Target: a cytochrome c oxidase subunit from seed plants (Spermatophyta).

Target sequence: MADEIELKTAPADFRFPTTNQTRHCFTRYIEFHRCLQAKGEESGECERFARYYRSLCPGEWIERWNEQRENGTFPGPL

Starting nanobody binder, numbered sequentially along its chain: QVQLVESGGGLVQAGGSLRLACIASGRTYELNAMAWFRQAPGKEREFVAAINLHLGKTYYGESVKGRFTISRDNAKNTVYLQMNRLKPEDTAVYFCAARVSYGKSIPDPDTYDFWGQGTQVTVSS

Computed backbone of the complex, before any changes:
């Protein structure tokens, strides 16, 4: 069970089980930001993670998660 | 699809201060960095300052280090340039720029994807 990301109560659209795509989007978003923390904001390696989550995640989710990270309320393991 | 609008330019006496603002709109969540460049007549664009939008690392050109401060307000999608101890040599059109790319030279203007129209800063003696 160590490989499963914990889903948090996010925007209302997470109240209805959206299965693999929601988890995939959230996981890729977290991977991107962990990459930045580990490699630096200008690492070319992190660009592919950015492309992954942007292709999977609705813009509204990304905007909300970015705001939550700024506020310290982001529900993911960052 | 990012639009950038600068404001805050004007005429100021040497030794004075100005604060420029750049407001981004559109798909701003794709941006990695925003920057200020300036161009005086007959010169190439010169890098002034930049800031990464996720962790907030800042970068400065040598001619402005210690006098200018770049900062951000991500809630307003705005980046600021506080310019202190202005000199006549700081006179230029100041351009806001933004980019989505990673792993490329921050001072290189060719790595920036979006540009504002520019705002004039004039420093008189």
């Amino acid at each position: 069970m160590a490989d499963e990301i914990e889903l948090k109560t996010a925007p209302a659209d997470f109240r209805f089980p959206t299965t693999n795509q929601t988890r995939h989007c959230f996981t890729r978003y977290i991977e991107f930001h962990r990459c930045l923390q580990a490699k630096g904001e200008e690492s070319g390696e992190c660009e592919r993670f950015a492309r992954y989550y942007r292709s999977l995640c609705p813009g509204e989710w990304i905007e909300r998660w970015n705001e939550q990270r700024e506020n310290g309320t982001f529900p993911g393991p960052l | 699809q990012v639009q950038l609008v600068e404001s805050g330019g004007g005429l100021v006496q040497a030794g004075g201060s100005l604060r420029l603002a750049c407001i981004a709109s559109g798909r701003t969540y794709e941006l990695n960095a925003m920057a200020w460049f300036r161009q005086a007549p007959g010169k190439e664009r010169e890098f002034v300052a930049a800031i990464n939008l996720h962790l907030g690392k800042t970068y400065y050109g040598e001619s402005v280090k210690g006098r200018f401060t770049i900062s951000r307000d991500n809630a307003k999608n705005t980046v600021y340039l506080q310019m202190n101890r202005l000199k006549p040599e700081d006179t230029a059109v100041y351009f806001c720029a933004a980019r989505v790319s990673y792993g490329k030279s921050i001072p290189d203007p060719d790595t920036y994807d979006f540009w504002g129209q520019g705002t004039q800063v004039t420093v008189s003696s």

All structures and binding outcomes here were computed, and none were measured.

## Step 1: Positions 57 and 106

K57H+I106A changed binder K57, which made a backbone hydrogen bond with target E41, and I106, which rested against target E42. The pair was likely a setback for binding, so the starting design remained the baseline, the best design so far. The variant could not be placed reliably on the target. Losing a positive charge and some bulk beside this acidic loop may have been responsible.

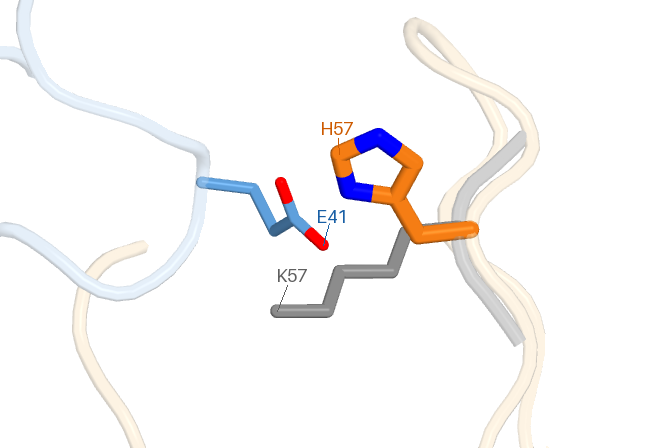
K57H is shown beside target E41, with the old side chain gray, the new one orange and target residues blue. Here and below, any dashes link polar atoms that lie close in one sampled model; the text counts only contacts that most of the models share.

## Step 2: Positions 54, 99 and 103

In H54N+R99I+G103S, the original H54 touched target F32, H33, L36 and E41. Binder R99 formed a salt bridge with target E42, and G103 bonded to that residue's backbone. With the mutations applied, predicted binding went down, and the baseline stayed. No dependable pose emerged, and the loss could not be assigned to any one mutation.

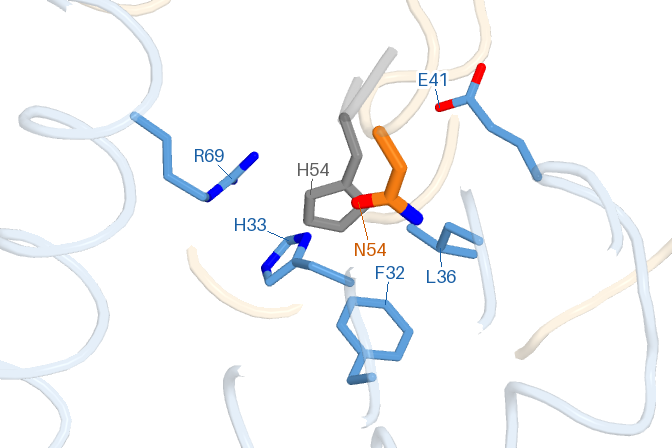
H54N is overlaid on the earlier pose, with target F32, H33, L36, E41 and R69.

## Step 3: Positions 30, 52 and 107

E30L+N52S+P107R replaced E30, which lay against target R54 and made a backbone hydrogen bond with it, and N52, which touched target E41 and bonded to E42. Binder P107 had no lasting contact. Once the mutations were introduced, the modelled interaction strengthened, and all three entered the baseline.

Binder L30 kept the same contacts, while S52 now bonded to target E41. Binder L55 gained target Q37 and G40, and V100 gained a backbone bond with target R54. Binder N32 let go of target E42, and H54 of target F32 and E41. The shorter serine may have let the acidic loop settle differently, and the more positive net charge may also have helped.

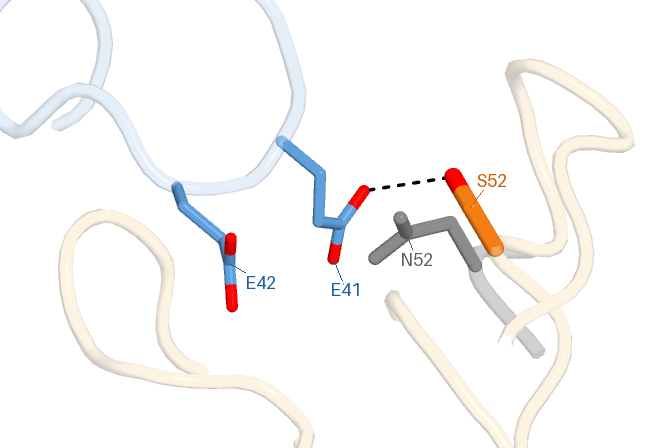
N52S is shown with target E41 and E42.

## Step 4: Positions 32 and 106

N32R+I106R put arginines in place of N32, which grazed target E41, and I106, which lay against target E41 and E42 with a backbone bond to the latter. Built from the baseline, this variant was predicted to be a far weaker binder and was dropped. Its placement was uncertain. Despite their complementary charge, the long side chains may not have fitted.

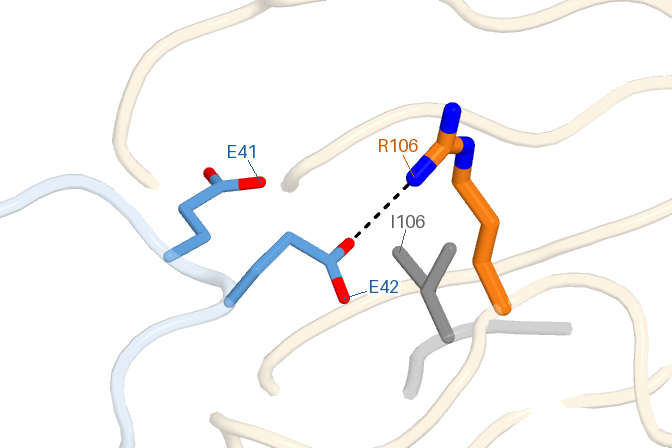
I106R is shown with target E41 and E42.

## Step 5: Positions 29 and 59

Y29W+Y59I replaced two binder tyrosines. Y29 covered target G59, I62 and E63 and made a backbone bond with N66, while Y59 only brushed target E41 and E42. With both mutations made, binding was likely to be much poorer, and neither was kept. No trustworthy pose was found, though tryptophan may have been too large against the target helix.

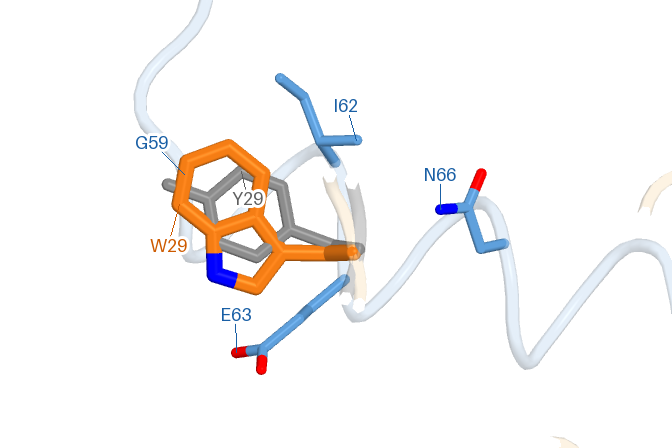
Y29W is overlaid on the earlier pose, with target G59, I62, E63 and N66.

## Step 6: Positions 29, 33 and 54

Y29G+A33R+H54L removed the same Y29 ring and enlarged A33, which skimmed target E41. It also replaced H54, which leaned on target H33 and L36 and hydrogen-bonded to R69. The combination was likely a major setback and was discarded. The complex was too uncertain to interpret, but crowding at 33 and leucine's lack of a polar group at 54 were plausible causes.

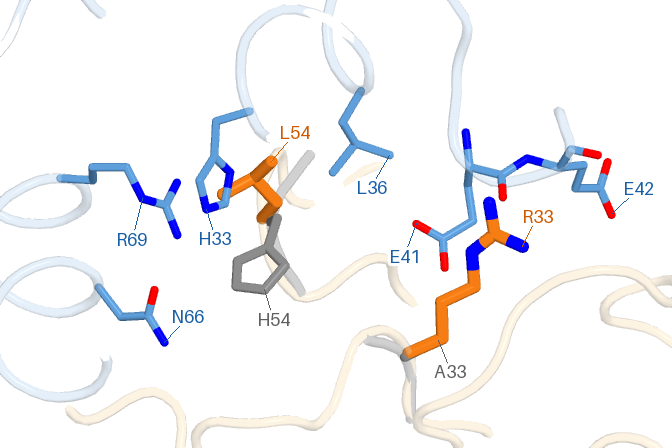
H54L and A33R are overlaid on the earlier pose, with target H33, L36, E41, E42, N66 and R69.

## Step 7: Positions 30, 32 and 59

L30I+N32E+Y59H altered L30, a partner of target R54, along with N32 and Y59, both at the fringe of the target's acidic loop. When it was applied, computed binding fell sharply, and the baseline stood. The variant had no reliable pose. A glutamate at binder position 32 may have been repelled by target E41.

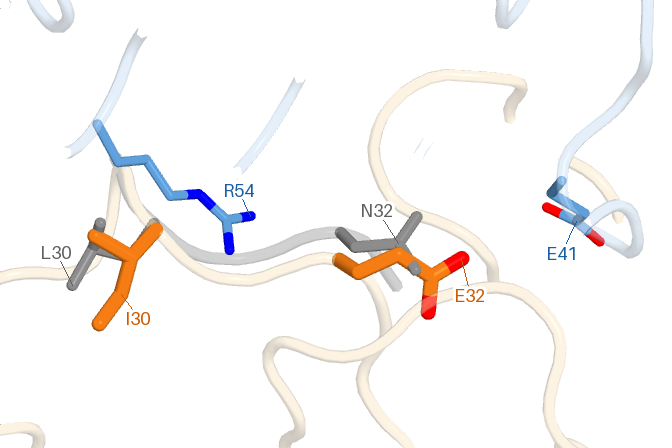
L30I and N32E are shown with target E41 and R54.

## Step 8: Positions 29 and 100

Y29F+V100A took the hydroxyl off Y29, which lay on target G59, I62 and E63, and shortened V100, which had a backbone bond with target R54. With these introduced, the predicted interaction persisted about unaltered, and the baseline was retained.

Binder F29 kept the packing but lost the backbone bond with target N66, while A100 kept its bond. Neither the hydroxyl nor valine's extra bulk appeared essential in this design.

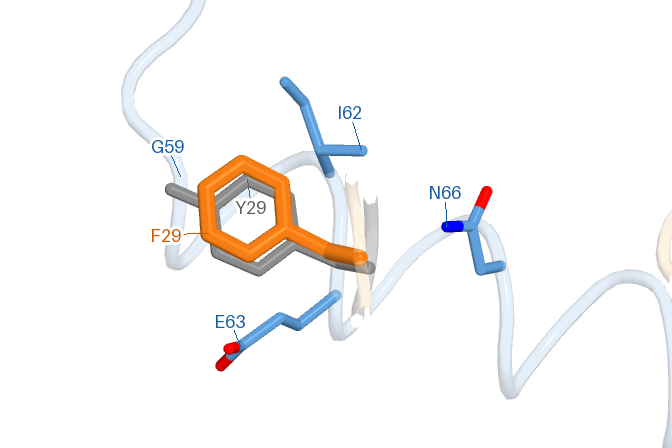
Y29F is shown with target G59, I62, E63 and N66.

## Step 9: Positions 29 and 102

Y29V+Y102I put branched aliphatic residues in place of Y29, on the target helix around I62, and Y102, which touched target F32, L36, E41 and A50. The variant was predicted to be the stronger binder and became the baseline.

Binder V29 gave up target G59 but kept I62, E63 and the bond with N66. Binder I102 sat against target F32, C46 and E47. Isoleucine may have fitted this partly nonpolar patch better, although neither mutation was tested alone.

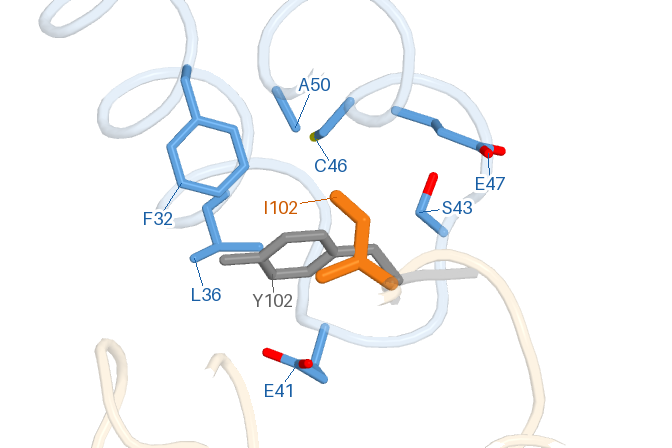
Y102I is shown with target F32, L36, E41, S43, C46, E47 and A50.

## Step 10: Positions 29, 30 and 32

V29Y+L30E+N32R restored two starting residues and added an arginine. Binder V29 had contacted target I62, E63 and N66, L30 had contacted target R54, and N32 had grazed target F32, E41 and R54. With these changes, binding was likely to be far poorer, so they were set aside. No credible pose resulted. As in step 4, arginine may have been a poor fit at 32, though the reversions could also have contributed.

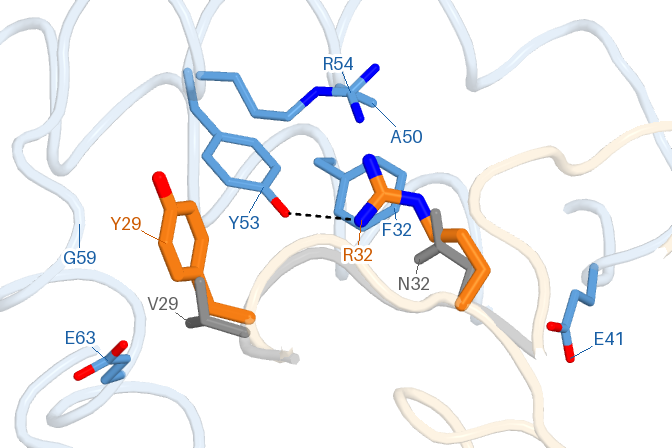
V29Y and N32R are shown with target F32, E41, A50, Y53, R54, G59 and E63.

## Step 11: Positions 52 and 107

S52H+R107K changed S52, which touched and hydrogen-bonded to target E41, and R107, which hardly reached target E42. This was likely a large setback, and it was not carried forward.

Binder H52 kept the bond and also touched target E42, while K107 made no lasting contact. Binder H54, L55 and Y59 gained contacts, but target N66, R69 and G40 parted from binder V29, H54 and L55, respectively. The larger ring at 52 may have shifted the binder away from the helix carrying target N66 and R69.

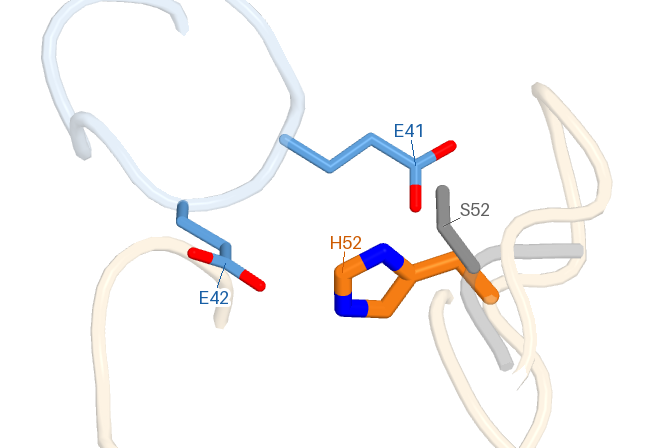
S52H is shown with target E41 and E42.

## Step 12: Positions 29 and 30

V29G+L30F removed the valine side chain that touched target I62 and E63 and enlarged the leucine beside target R54. With the pair applied, predicted binding went up, and both joined the baseline.

Binder G29 kept only the backbone bond with target N66. Binder F30 lacked leucine's backbone bond but spread across target Y53, R54, G59 and I62, and V100 now lay against target R54. The ring seemed to take over surface once covered from position 29, with glycine perhaps making room.

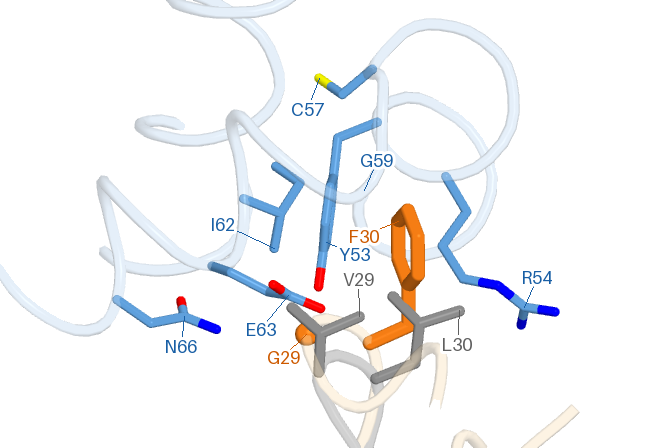
L30F and V29G are shown with target Y53, R54, C57, G59, I62, E63 and N66.

## Step 13: Positions 55 and 103

L55F+G103H enlarged L55, nestled against target L36, Q37, G40 and E41, and G103, by now bonded backbone to backbone with target E41. Once the pair was introduced, the modelled interaction weakened greatly, and the baseline was unchanged.

Binder F55 lost target G40, and H103 lost the backbone bond, only brushing target G44 and E47. Binder Y59 reached target E42, but the R99 salt bridge, made with target E41 in this baseline, disappeared. The added bulk probably disturbed the fit around the loop.

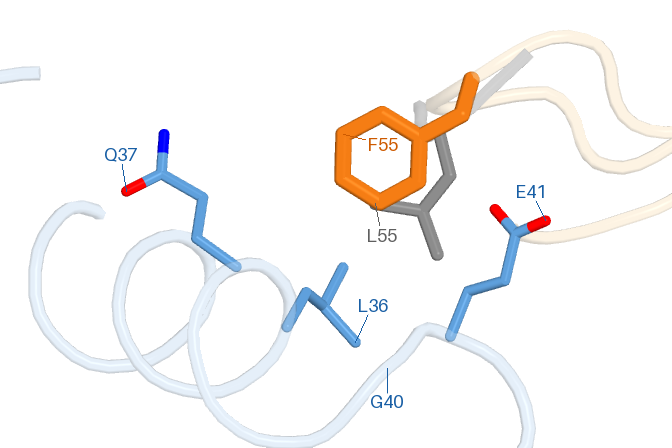
L55F is shown with target L36, Q37, G40 and E41.

## Step 14: Positions 30, 55 and 99

F30L+L55I+R99F altered F30 on the target's Y53 patch, L55 on its L36 patch, and R99, the salt-bridge partner of target E41. The resulting variant was predicted to be much the weaker binder and was dropped. It could not be positioned with confidence. Phenylalanine's inability to form the salt bridge was one likely cause, alongside altered packing at 30 and 55.

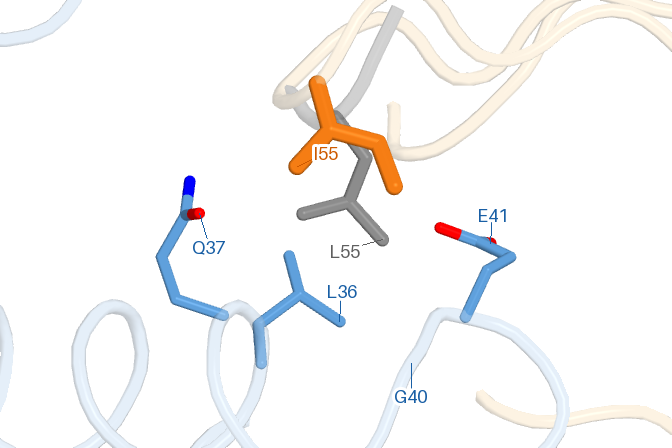
L55I is overlaid on the earlier pose, with target L36, Q37, G40 and E41.

## Step 15: Positions 29 and 54

G29H+H54S changed G29, which had a backbone bond with target N66, and H54, which engaged target H33, L36 and R69. With both made, binding was likely to be poorer, and neither was kept.

Binder H29 added packing against target G59, I62 and E63, but F30 lost target G59, suggesting that the rings competed. Binder S54 made only a backbone bond with target R69. Target E41 also lost its packing with binder S52 and its salt bridge with R99.

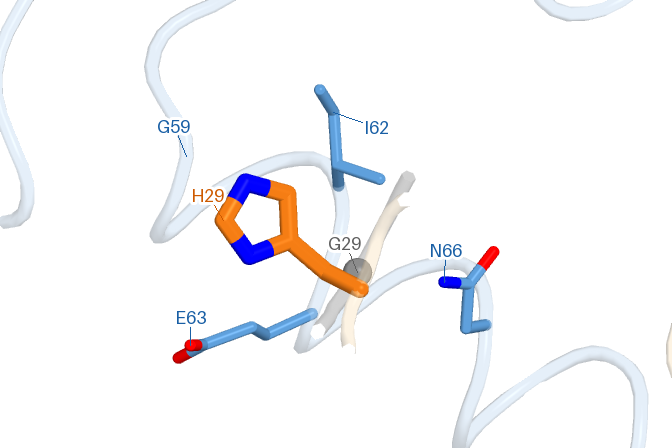
G29H is shown with target G59, I62, E63 and N66.

## Step 16: Positions 29 and 30

G29Y+F30G put a ring on G29, the backbone partner of target N66, and removed that of F30, which covered target Y53, R54, G59 and I62. The exchange was likely a setback, and the baseline stayed.

Binder Y29 covered target G59, I62 and E63, but G30 had no stable contact and V100 came off target R54. A ring appeared more useful at 30, where it also reached target Y53 and R54.

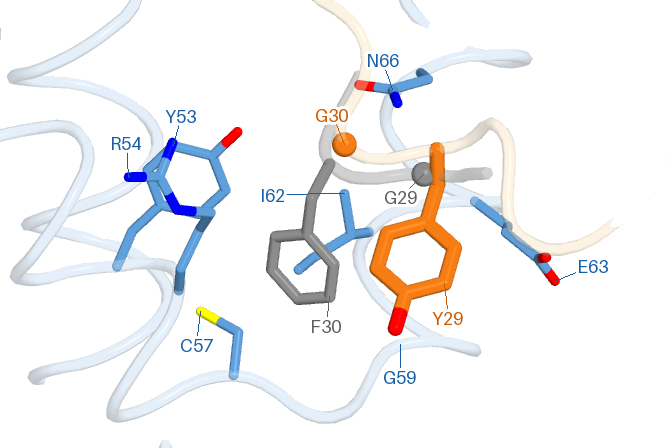
G29Y and F30G are shown with target Y53, R54, C57, G59, I62, E63 and N66.

## Step 17: Positions 54 and 99

H54N+R99I replaced the histidine that engaged target H33, L36 and R69 and the arginine paired with target E41. When it was applied, computed binding dropped steeply, and the variant was discarded.

Binder N54 kept the packing but not the bond to target R69, and I99 had no lasting contact. Binder S52 lost its packing with target E41, and framework R72 lost its salt bridge with target E70. Packing alone apparently could not make up for these polar links.

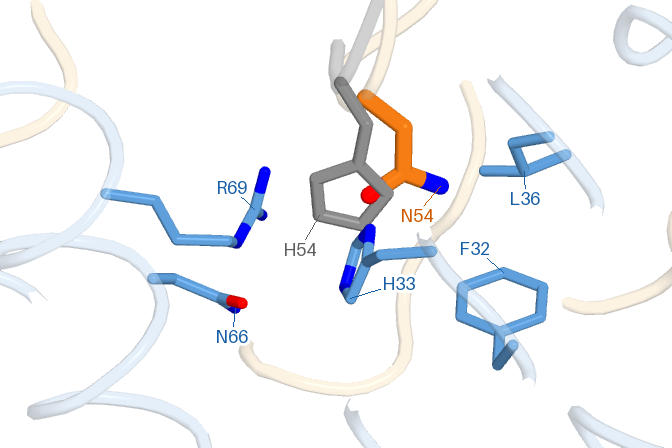
H54N is shown with target F32, H33, L36, N66 and R69.

## Step 18: Positions 54, 99 and 103

H54N+R99I+G103S repeated step 2 on the current baseline, where H54 bonded to target R69 and both R99 and G103 held target E41. Once it was introduced, the predicted interaction weakened severely, and it was not kept. Unlike in step 17, no reliable pose remained, hinting that even a small side chain at 103 was disruptive.

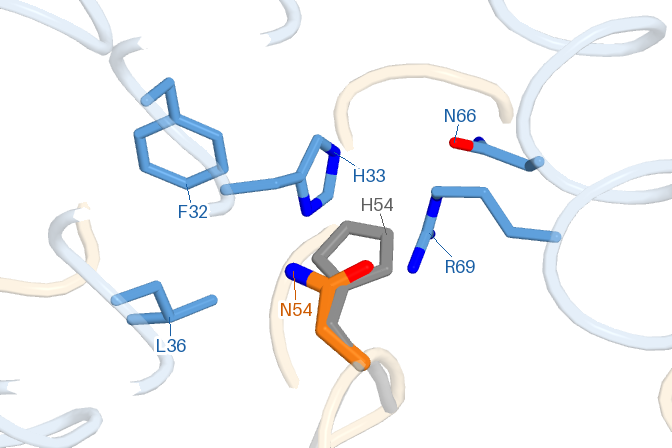
H54N is overlaid on the earlier pose, with target F32, H33, L36, N66 and R69.

## Step 19: Positions 32, 101 and 103

N32L+S101R+G103R changed three binder residues around target E41. N32 grazed it and target F32, S101 brushed it, and G103 bonded to its backbone. Against the baseline, this variant was predicted to be the weaker binder and was dropped.

Binder L32, R101 and I102 gained packing with target F32, E47 and E41, respectively, but R103 only skimmed the loop. Binder R99 traded its salt bridge for a bond to the target E41 backbone, and V100 left target R54. The looser hold on the loop probably outweighed the gains.

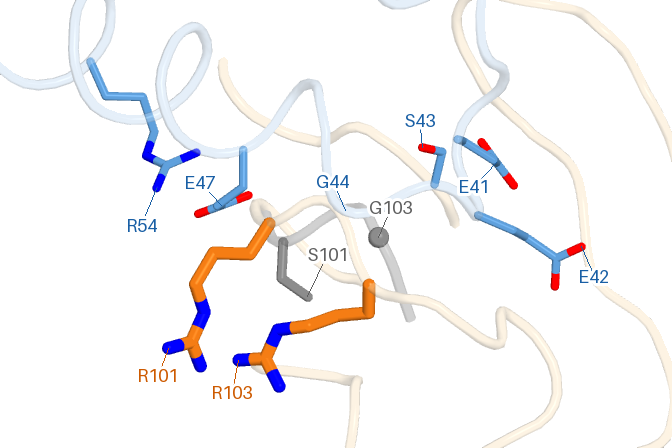
G103R and S101R are shown with target E41, E42, S43, G44, E47 and R54.

## The final design and what the predictions favored

The best design was the baseline from step 12, which was predicted to bind far better than the start, with moderate confidence in its modelled interface. It carried Y29G+E30F+N52S+Y102I+P107R.

Final sequence: QVQLVESGGGLVQAGGSLRLACIASGRTGFLNAMAWFRQAPGKEREFVAAISLHLGKTYYGESVKGRFTISRDNAKNTVYLQMNRLKPEDTAVYFCAARVSIGKSIRDPDTYDFWGQGTQVTVSS

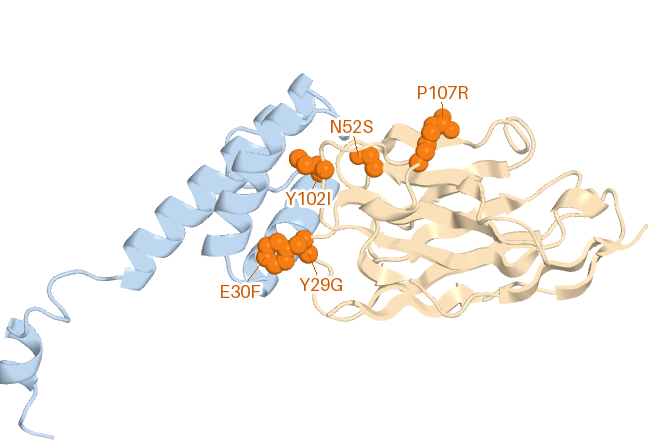
The final complex is shown with the target pale blue, the binder pale orange and side chains that differ from the start as orange spheres.

Mutations always came in groups, so preferences at single positions were inferences. The predictions favored a close polar fit around target E41: a small hydrogen-bonding serine at binder position 52, arginine at 99 for a salt bridge, and glycine at 103 for backbone pairing. Binder I106 held the neighbouring target E42.

On the target's helices, they favored an aromatic ring at binder position 30, next to glycine at 29, covering target Y53, R54, G59 and I62. Medium aliphatic side chains suited binder position 55, against target L36 and Q37, and 102, against target F32, C46 and E47. Binder H54 combined packing on target H33 and L36 with a hydrogen bond to R69, while framework R72 and N74 met target E70.

The predictions disfavored variants that replaced binder H54, L55, R99, G103 or I106, put histidine at 52, or placed larger or charged residues at 32 and 33. Extra arginines around the acidic loop brought no predicted benefit when they displaced the residues that already fitted it.